Biochemist: The target is a bacterial chemotaxis protein, or possibly one domain of it: MTDENRKIWERISSYAEEALKDIDPQKTQVSVQLDALRPVMNEIAAEKGMSLEDVFILYMDLASEAAVEAEAKFQAEMGEEGQGFSGRANSL

The starting binder is a nanobody, numbered sequentially rather than by an antibody scheme: QLQLVESGGGLVQAGGSLRLSCTASGSDLNMGWFRQGPGKEREFVAVILNPDGDTYYVDSVKGRFTISRDNAKNTLYLQMNSLKSEDTAVYYCAAFYLFIPGKFYWGKGTRVTVSS

Predicted complex (target, then binder):
Amino acid sequence: MTDENRKIWERISSYAEEALKDIDPQKTQVSVQLDALRPVMNEIAAEKGMSLEDVFILYMDLASEAAVEAEAKFQAEMGEEGQGFSGRANSL
Amino acid sequence: QLQLVESGGGLVQAGGSLRLSCTASGSDLNMGWFRQGPGKEREFVAVILNPDGDTYYVDSVKGRFTISRDNAKNTLYLQMNSLKSEDTAVYYCAAFYLFIPGKFYWGKGTRVTVSS
Repeated sequence: MTDENRKIWERISSYAEEALKDIDPQKTQVSVQLDALRPVMNEIAAEKGMSLEDVFILYMDLASEAAVEAEAKFQAEMGEEGQGFSGRANSL
Repeated sequence: QLQLVESGGGLVQAGGSLRLSCTASGSDLNMGWFRQGPGKEREFVAVILNPDGDTYYVDSVKGRFTISRDNAKNTLYLQMNSLKSEDTAVYYCAAFYLFIPGKFYWGKGTRVTVSS
């Protein structure tokens, strides 16, 4: 992930943490969650010359990249904890 | 207990079609397809969001790929039409919480090879 993309990832993630703090994401429609994030996504869209949909797609790429990075780091440390991220998620 | 099992990959000629399936037990999460081509990073392909059912696609597959979900069977599908050599990749099923950092569950992947 480039430094610029990491800043975008962190900006959306930080905004979402505050904007969605009082909701249960499993019981709340995704359209409501996306509407709550519209301010930060519109700002990024304007800054980058992108549509709102393209900002969401960029976020999906960045979120998956962050998840792959986190899994790779966790696997490197697995021997110390005796559990892998994927193993725990898939074996319980 | 969340388990993701992909199937339906294989060898197909350019212009052909293939349908991927992913069974997901024990989950009502958002689901999507990601892919990793030779020597490339894993990239977003398509998502279907719960409970709204909204779908989003990367531009390179719009009009060719269709994501769908059968909630009664806990099965996610990707219908891939008009396949191109650029679509050659390992395709991963994913389940995830939207906007929770790094909380993805991945399948083991299914290989799709598109020959000319």

Where does it sit?

Structural biologist: On a mostly helical surface. Binder L98 and F99 reach a hydrophobic patch that includes target L20, V30, L34, L37 and F56. Binder F44, F96, F104 and W106 lie along the target helix from I57 to V68, and binder K62 forms a salt bridge with target E53. All structures and binding outcomes here are computed, not measured.

Biochemist: Binder L29 grazes target Q26, F99 contacts target A16, L20, L34, L37, M41, F56 and Y59, and F104 covers target A63, S64 and A67. Does L29Y+F99L+F104M weaken or strengthen binding?

Structural biologist: It strengthens predicted binding, so this mutant becomes the parent for further substitutions. The binder shifts. L99 keeps target A16, L20 and L37, adds A19 and I23, and hydrogen-bonds through its backbone to Q33. M104 keeps its partners, while Y29 has no steady contact. Leucine may fit the patch better, though its effect isn't isolated.

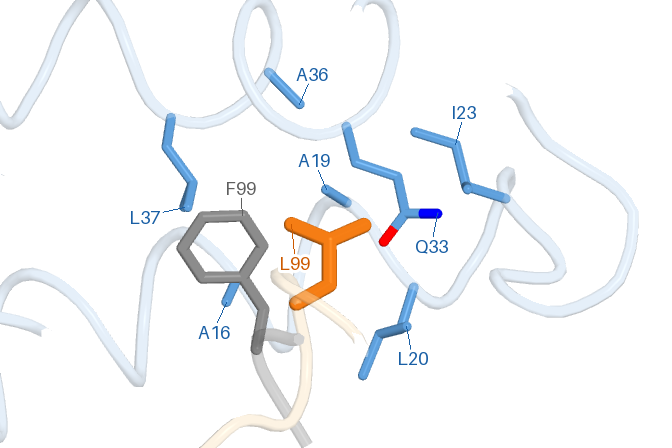
F99L near target A16, L20, Q33 and L37, with the old side chain gray, the new one orange and target residues blue. The close-ups each come from a single predicted structure, whose polar contacts are dashed; a bond that most other predictions lack is treated as absent in the text.

Biochemist: Binder N50 brushes target V30, and Y97 rests on target P25 and Q26. Your verdict on N50Y+Y97N: tighter, looser or the same?

Structural biologist: About the same, as modelled, so the parent stays. Both new residues hydrogen-bond to the target backbone, Y50 at V30 and N97 at P25. Lost packing, including that on target Q26, may offset those bonds.

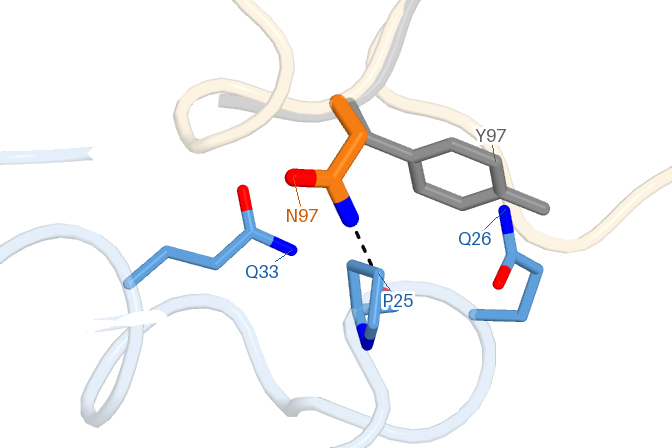
Y97N beside target P25, Q26 and Q33.

Biochemist: Binder L98 contacts target V30, Q33, L34 and F56, its backbone bonding to Q33 and Y59. P101 meets target W9, Y59 and A63, and G102 skims the surface nearby. Would L98Y+P101V+G102I make a stronger or weaker binder?

Structural biologist: Weaker, by prediction. The binder moves, leaving Y98 on target P25 and V101 without a steady partner, although I102 reaches target Y59 and A63. Tyrosine may be too large for leucine's place.

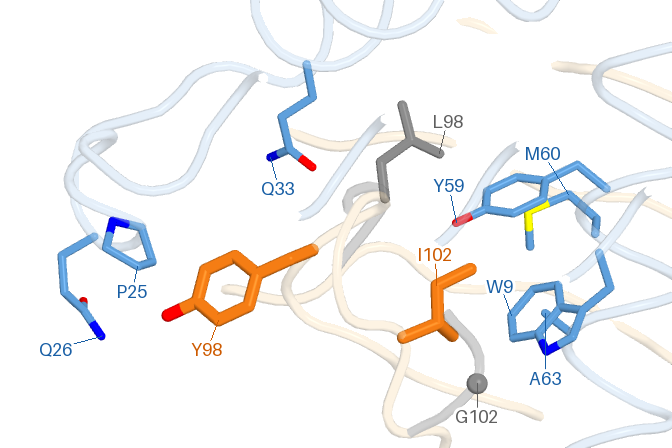
L98Y+G102I with target W9, P25, Q33, Y59 and A63.

Biochemist: Binder V47 touches target F56, Y97 touches target P25 and Q26, and Y105 has no steady contact. Does V47I+Y97H+Y105F strengthen the hold?

Structural biologist: No, predicted binding gets weaker. I47 adds target M60, H97 bonds to the backbone of target P25, and F105 reaches target A89 and N90. Some packing on target Q26 and L20 goes, but the contacts don't clearly explain the decline.

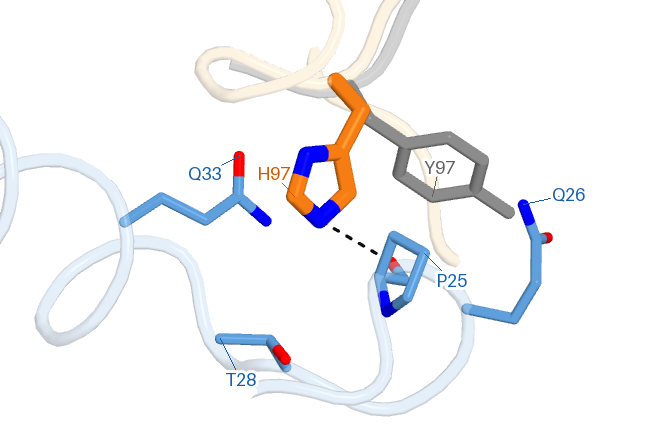
Y97H near target P25, Q26 and Q33.

Biochemist: Binder P51 grazes target V30, F96 sits on target M60, and K103 meets target N90. Does P51L+F96L+K103H weaken or strengthen binding?

Structural biologist: It weakens predicted binding greatly. In a shifted pose, L51 reaches target S31, L96 still touches target M60, and H103 has no lasting contact. Binder L49 loses target V30 and F56, so the cost may lie in disturbed neighbours.

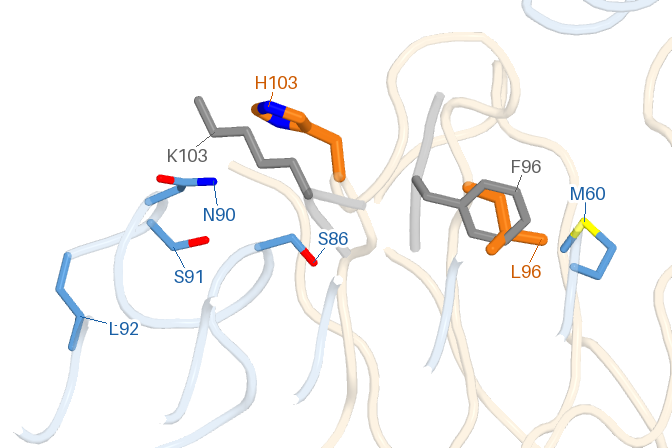
K103H+F96L with target M60, N90 and S91.

Biochemist: Starting again from binder P51 near target V30 and F96 on target M60, is P51E+F96H tighter, looser or the same?

Structural biologist: Far looser in the prediction, with no reliable placement from which to read contacts. Polar histidine may be a poor partner for methionine, but the glutamate could also be responsible.

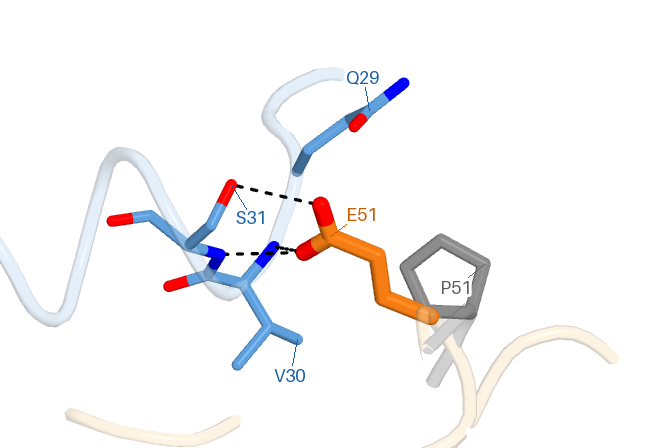
P51E beside target Q29, V30 and S31.

Biochemist: Binder N50 and D52 only brush target V30 and S31, respectively, while P101 contacts target W9, Y59 and A63. Would you call N50A+D52E+P101A stronger or weaker?

Structural biologist: Stronger, as computed, and it becomes the parent. A50 and E52 hardly touch target V30, and A101 keeps only target Y59. The contacts don't explain the gain; perhaps removing proline lets the loop settle more comfortably.

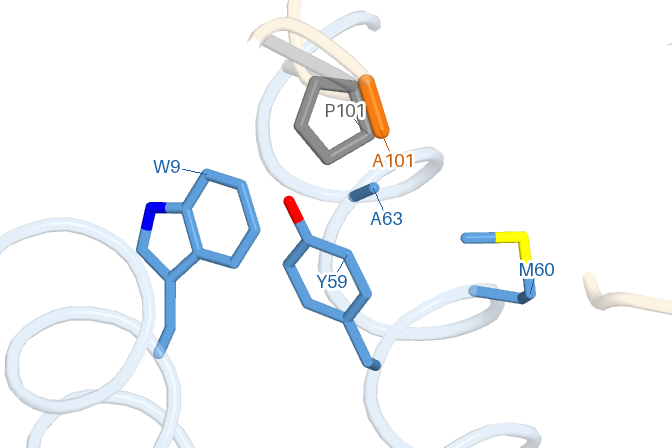
P101A with target W9, Y59, M60 and A63.

Biochemist: Binder L49 touches target F56, F96 touches target M60, and L99 nestles among target A16, A19, L20, I23, Q33 and L37. Does L49I+F96V+L99W strengthen the hold?

Structural biologist: No, modelled binding gets much weaker. I49 makes only glancing contact, V96 retains target M60, and W99 reaches as far as target I12 and M41. The binder shifts, and its L98 loses the backbone bond to target Q33. Tryptophan may gain its contacts by displacing the loop.

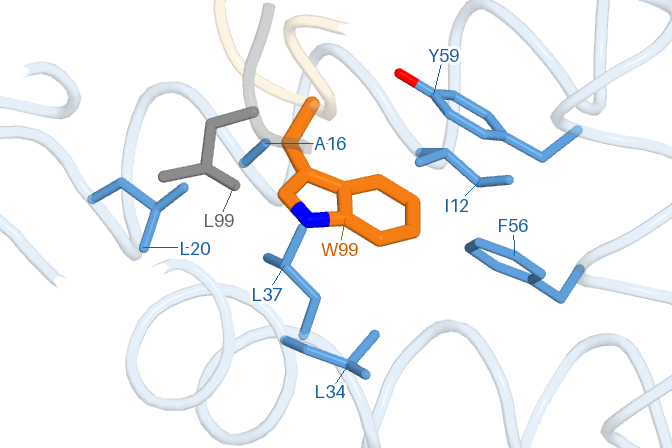
L99W among target I12, A16, L20, L37 and Y59.

Biochemist: Binder Y56 lies against target E53 and F56, L98 sits by target L34 and bonds to Q33 and Y59, and I100 touches target L20 and P25. Does Y56F+L98Y+I100L weaken or strengthen binding?

Structural biologist: It sharply weakens predicted binding. Binder F56 keeps the same partners, but Y98 again ends up on target P25, while L100 moves onto target L37, F56 and Y59. This suggests the loop rearranges when position 98 doesn't fit.

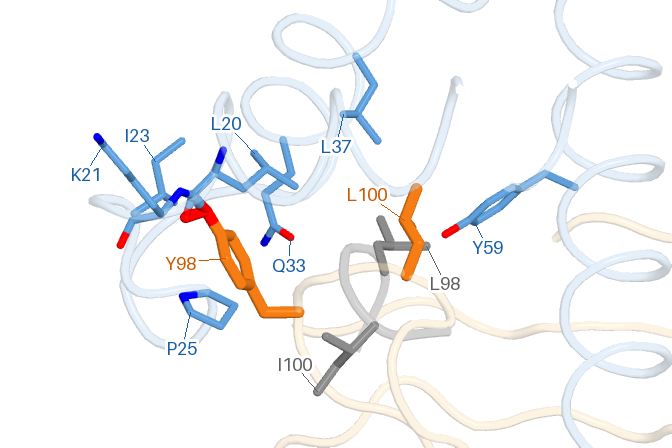
L98Y+I100L near target P25, L37 and Y59, with the old binder laid onto the new pose.

Biochemist: Binder L49 contacts target F56, L99 occupies the patch around target L20, and G102 skims target W9, A63, A66 and A67. Your verdict on L49F+L99I+G102N?

Structural biologist: Much looser, by prediction, and no dependable pose emerges. Added bulk at 49 or 102, or altered branching at 99, could be at fault.

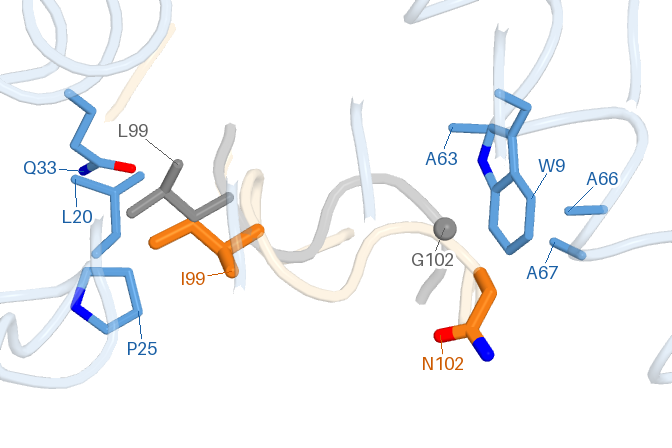
L99I+G102N with target W9, L20, Q33 and A63.

Biochemist: Binder I100 rests on target L20 and P25, and K103 now has no steady partner. Would I100R+K103D be stronger or weaker?

Structural biologist: Stronger in the prediction, making it the new parent. R100 still lies against target L20, presumably through its hydrocarbon stem, and binder L49 regains target V30. D103 has no steady contact and no new salt bridge appears, so the cause is unclear.

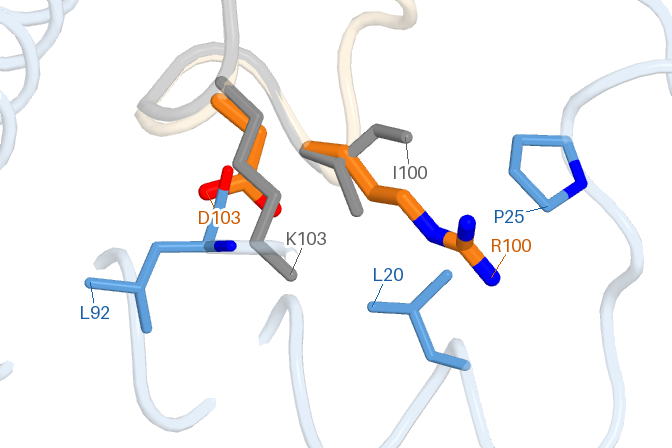
I100R+K103D with target L20, P25 and L92.

Biochemist: Binder N30 grazes target V30, L99 spans the patch from target A16 to L37, and G102 passes close to target W9. Does N30M+L99Y+G102I strengthen the hold?

Structural biologist: No, expected binding falls steeply. M30 contacts target V30 and I102 meets target W9 and A66, but Y99 lacks leucine's contacts with target A16, A19, I23 and L37. Leaving that patch probably outweighs the additions.

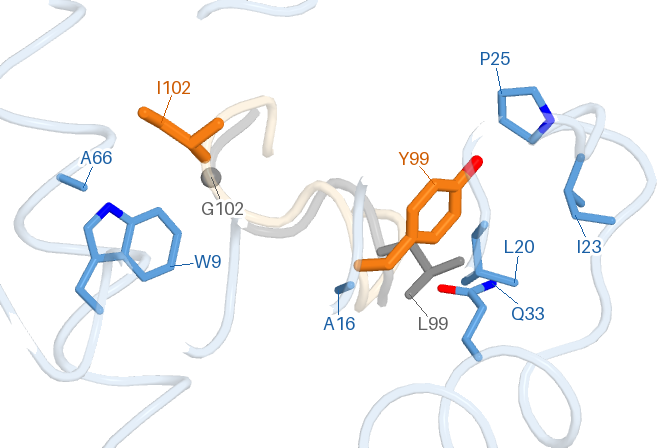
L99Y+G102I near target W9, L20, P25, Q33 and A66.

Biochemist: Binder L98 contacts target V30, Q33, L34, F56 and Y59, with backbone bonds to Q33 and Y59. Does L98S alone weaken or strengthen binding?

Structural biologist: It weakens computed binding. The pose changes, S98 touches only target P25, and binder L99 loses target A16 and A19. A hydrophobic side chain at 98 apparently holds both its own backbone and its neighbour in place.

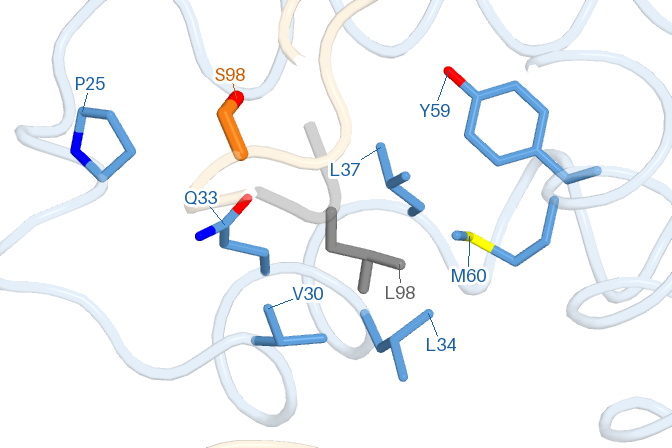
L98S with target P25, Q33, L34 and Y59.

Biochemist: Binder P51 has no steady contact, L99 sits in its patch around target L20, and A101 touches target Y59. Is P51G+L99F+A101P tighter, looser or the same?

Structural biologist: Far looser, as modelled. P101 contacts target W9, Y59, M60 and A63, but F99 reaches only target L20 and P25, and binder L98 loses target Q33. Restoring these two starting residues may unseat the loop, though the glycine could contribute.

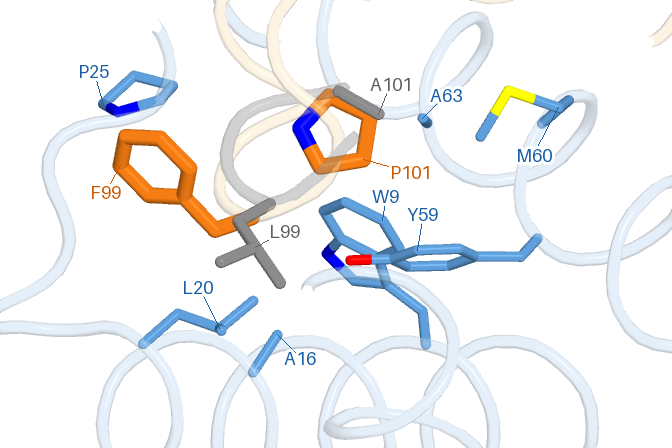
L99F+A101P among target W9, L20, P25 and Y59.

Biochemist: Binder F96 leans on target M60, L99 bonds to target Q33 from its patch, and G102 skims target W9 and A66. Would F96L+L99H+G102E be stronger or weaker?

Structural biologist: Weaker, by prediction. L96 keeps target M60, and E102 contacts target W9 and A66, its backbone bonding to R88. But H99 touches only target L20 and P25, and the bonds to target Q33 vanish. Histidine likely suits the hydrophobic patch poorly.

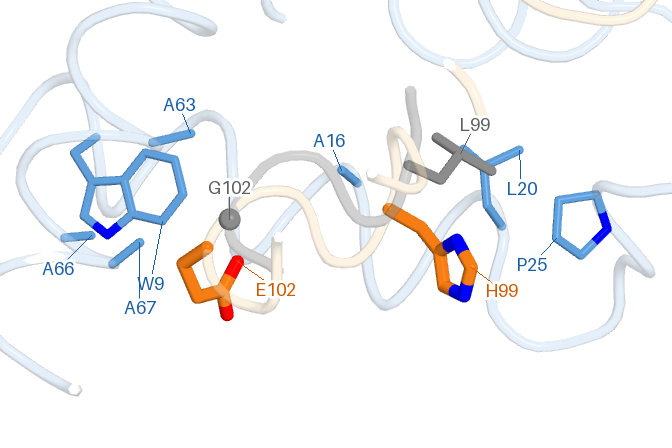
L99H+G102E near target W9, L20, P25 and A66.

Biochemist: Binder E52 brushes target V30 and S31, and F96 rests on target M60. Does E52S+F96I strengthen the hold?

Structural biologist: No, predicted binding is far weaker, and the binder finds no convincing position. Every replacement of F96 so far accompanies a loss, suggesting its ring matters, although it never changes alone.

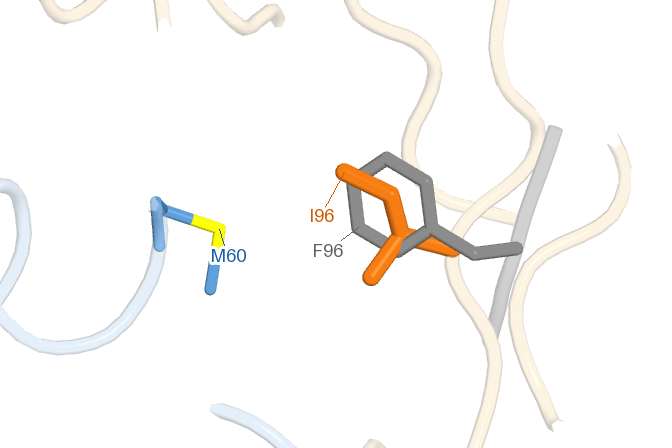
F96I beside target M60.

Biochemist: Binder L98 sits among target V30, Q33, L34, F56 and Y59. Does L98I weaken or strengthen binding?

Structural biologist: It strengthens predicted binding and is carried into the parent. I98 keeps both backbone bonds and contacts target Q33, L34 and F56. It gains no partners, so the benefit may come from isoleucine's branching steadying the backbone while preserving leucine's size and hydrophobicity.

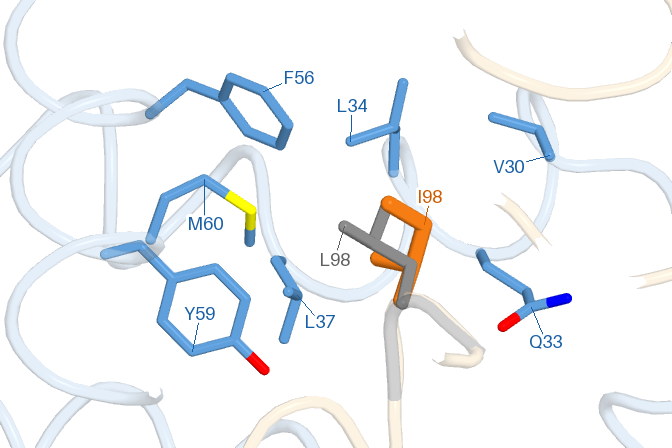
L98I among target Q33, L34, F56 and Y59.

Biochemist: Binder Y56 lies against target E53 and F56. Your verdict on Y56F?

Structural biologist: About the same computed binding, so the parent keeps tyrosine. The ring touches the same two residues, suggesting the hydroxyl adds little.

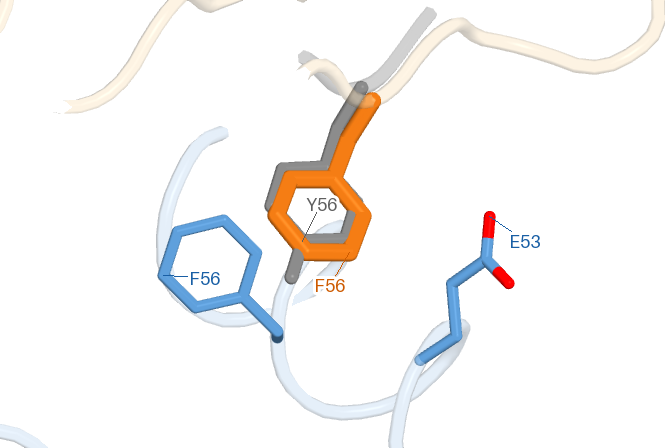
Binder Y56F beside target E53 and F56.

Biochemist: Which design comes out best overall?

Structural biologist: The one carrying L29Y+N50A+D52E+L98I+F99L+I100R+P101A+K103D+F104M. It is predicted to bind far better than the start, with a confidently modelled interface: QLQLVESGGGLVQAGGSLRLSCTASGSDYNMGWFRQGPGKEREFVAVILAPEGDTYYVDSVKGRFTISRDNAKNTLYLQMNSLKSEDTAVYYCAAFYILRAGDMYWGKGTRVTVSS

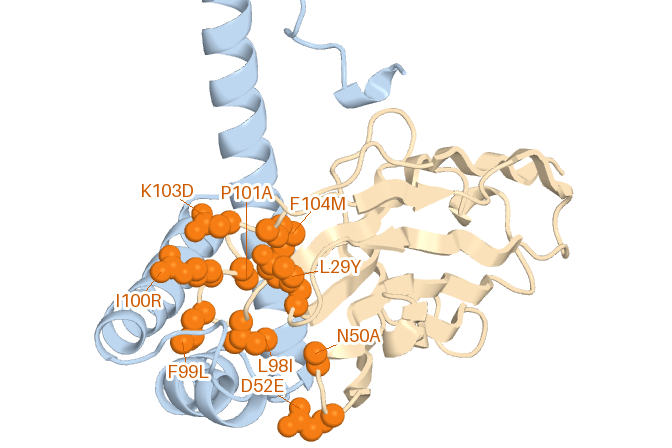
The final complex, with the target pale blue, the binder pale orange and side chains that differ from the start as orange spheres.

Biochemist: So what does this target want from a binder?

Structural biologist: The predictions favor medium-sized aliphatic side chains at binder 98 and 99: isoleucine against target L34 and F56, then leucine against target A16, L20 and L37. Both backbones bond to target Q33, and that of 98 also to target Y59. The evidence is firmest at 98, where single substitutions isolate the effect.

They also favor keeping binder F96 on target M60, while either tyrosine or phenylalanine serves at binder 56. Binder F44, M104 and W106 cover the adjoining helix, and K62 pairs with target E53, though their separate contributions are untested. Binder R100, A101 and D103 belong to favored combinations.

Avoid serine or tyrosine at 98, and be wary of rings at 99, replacing F96 or enlarging G102. Extra contacts generally fail to improve predicted binding when they come with displacing 98 and 99.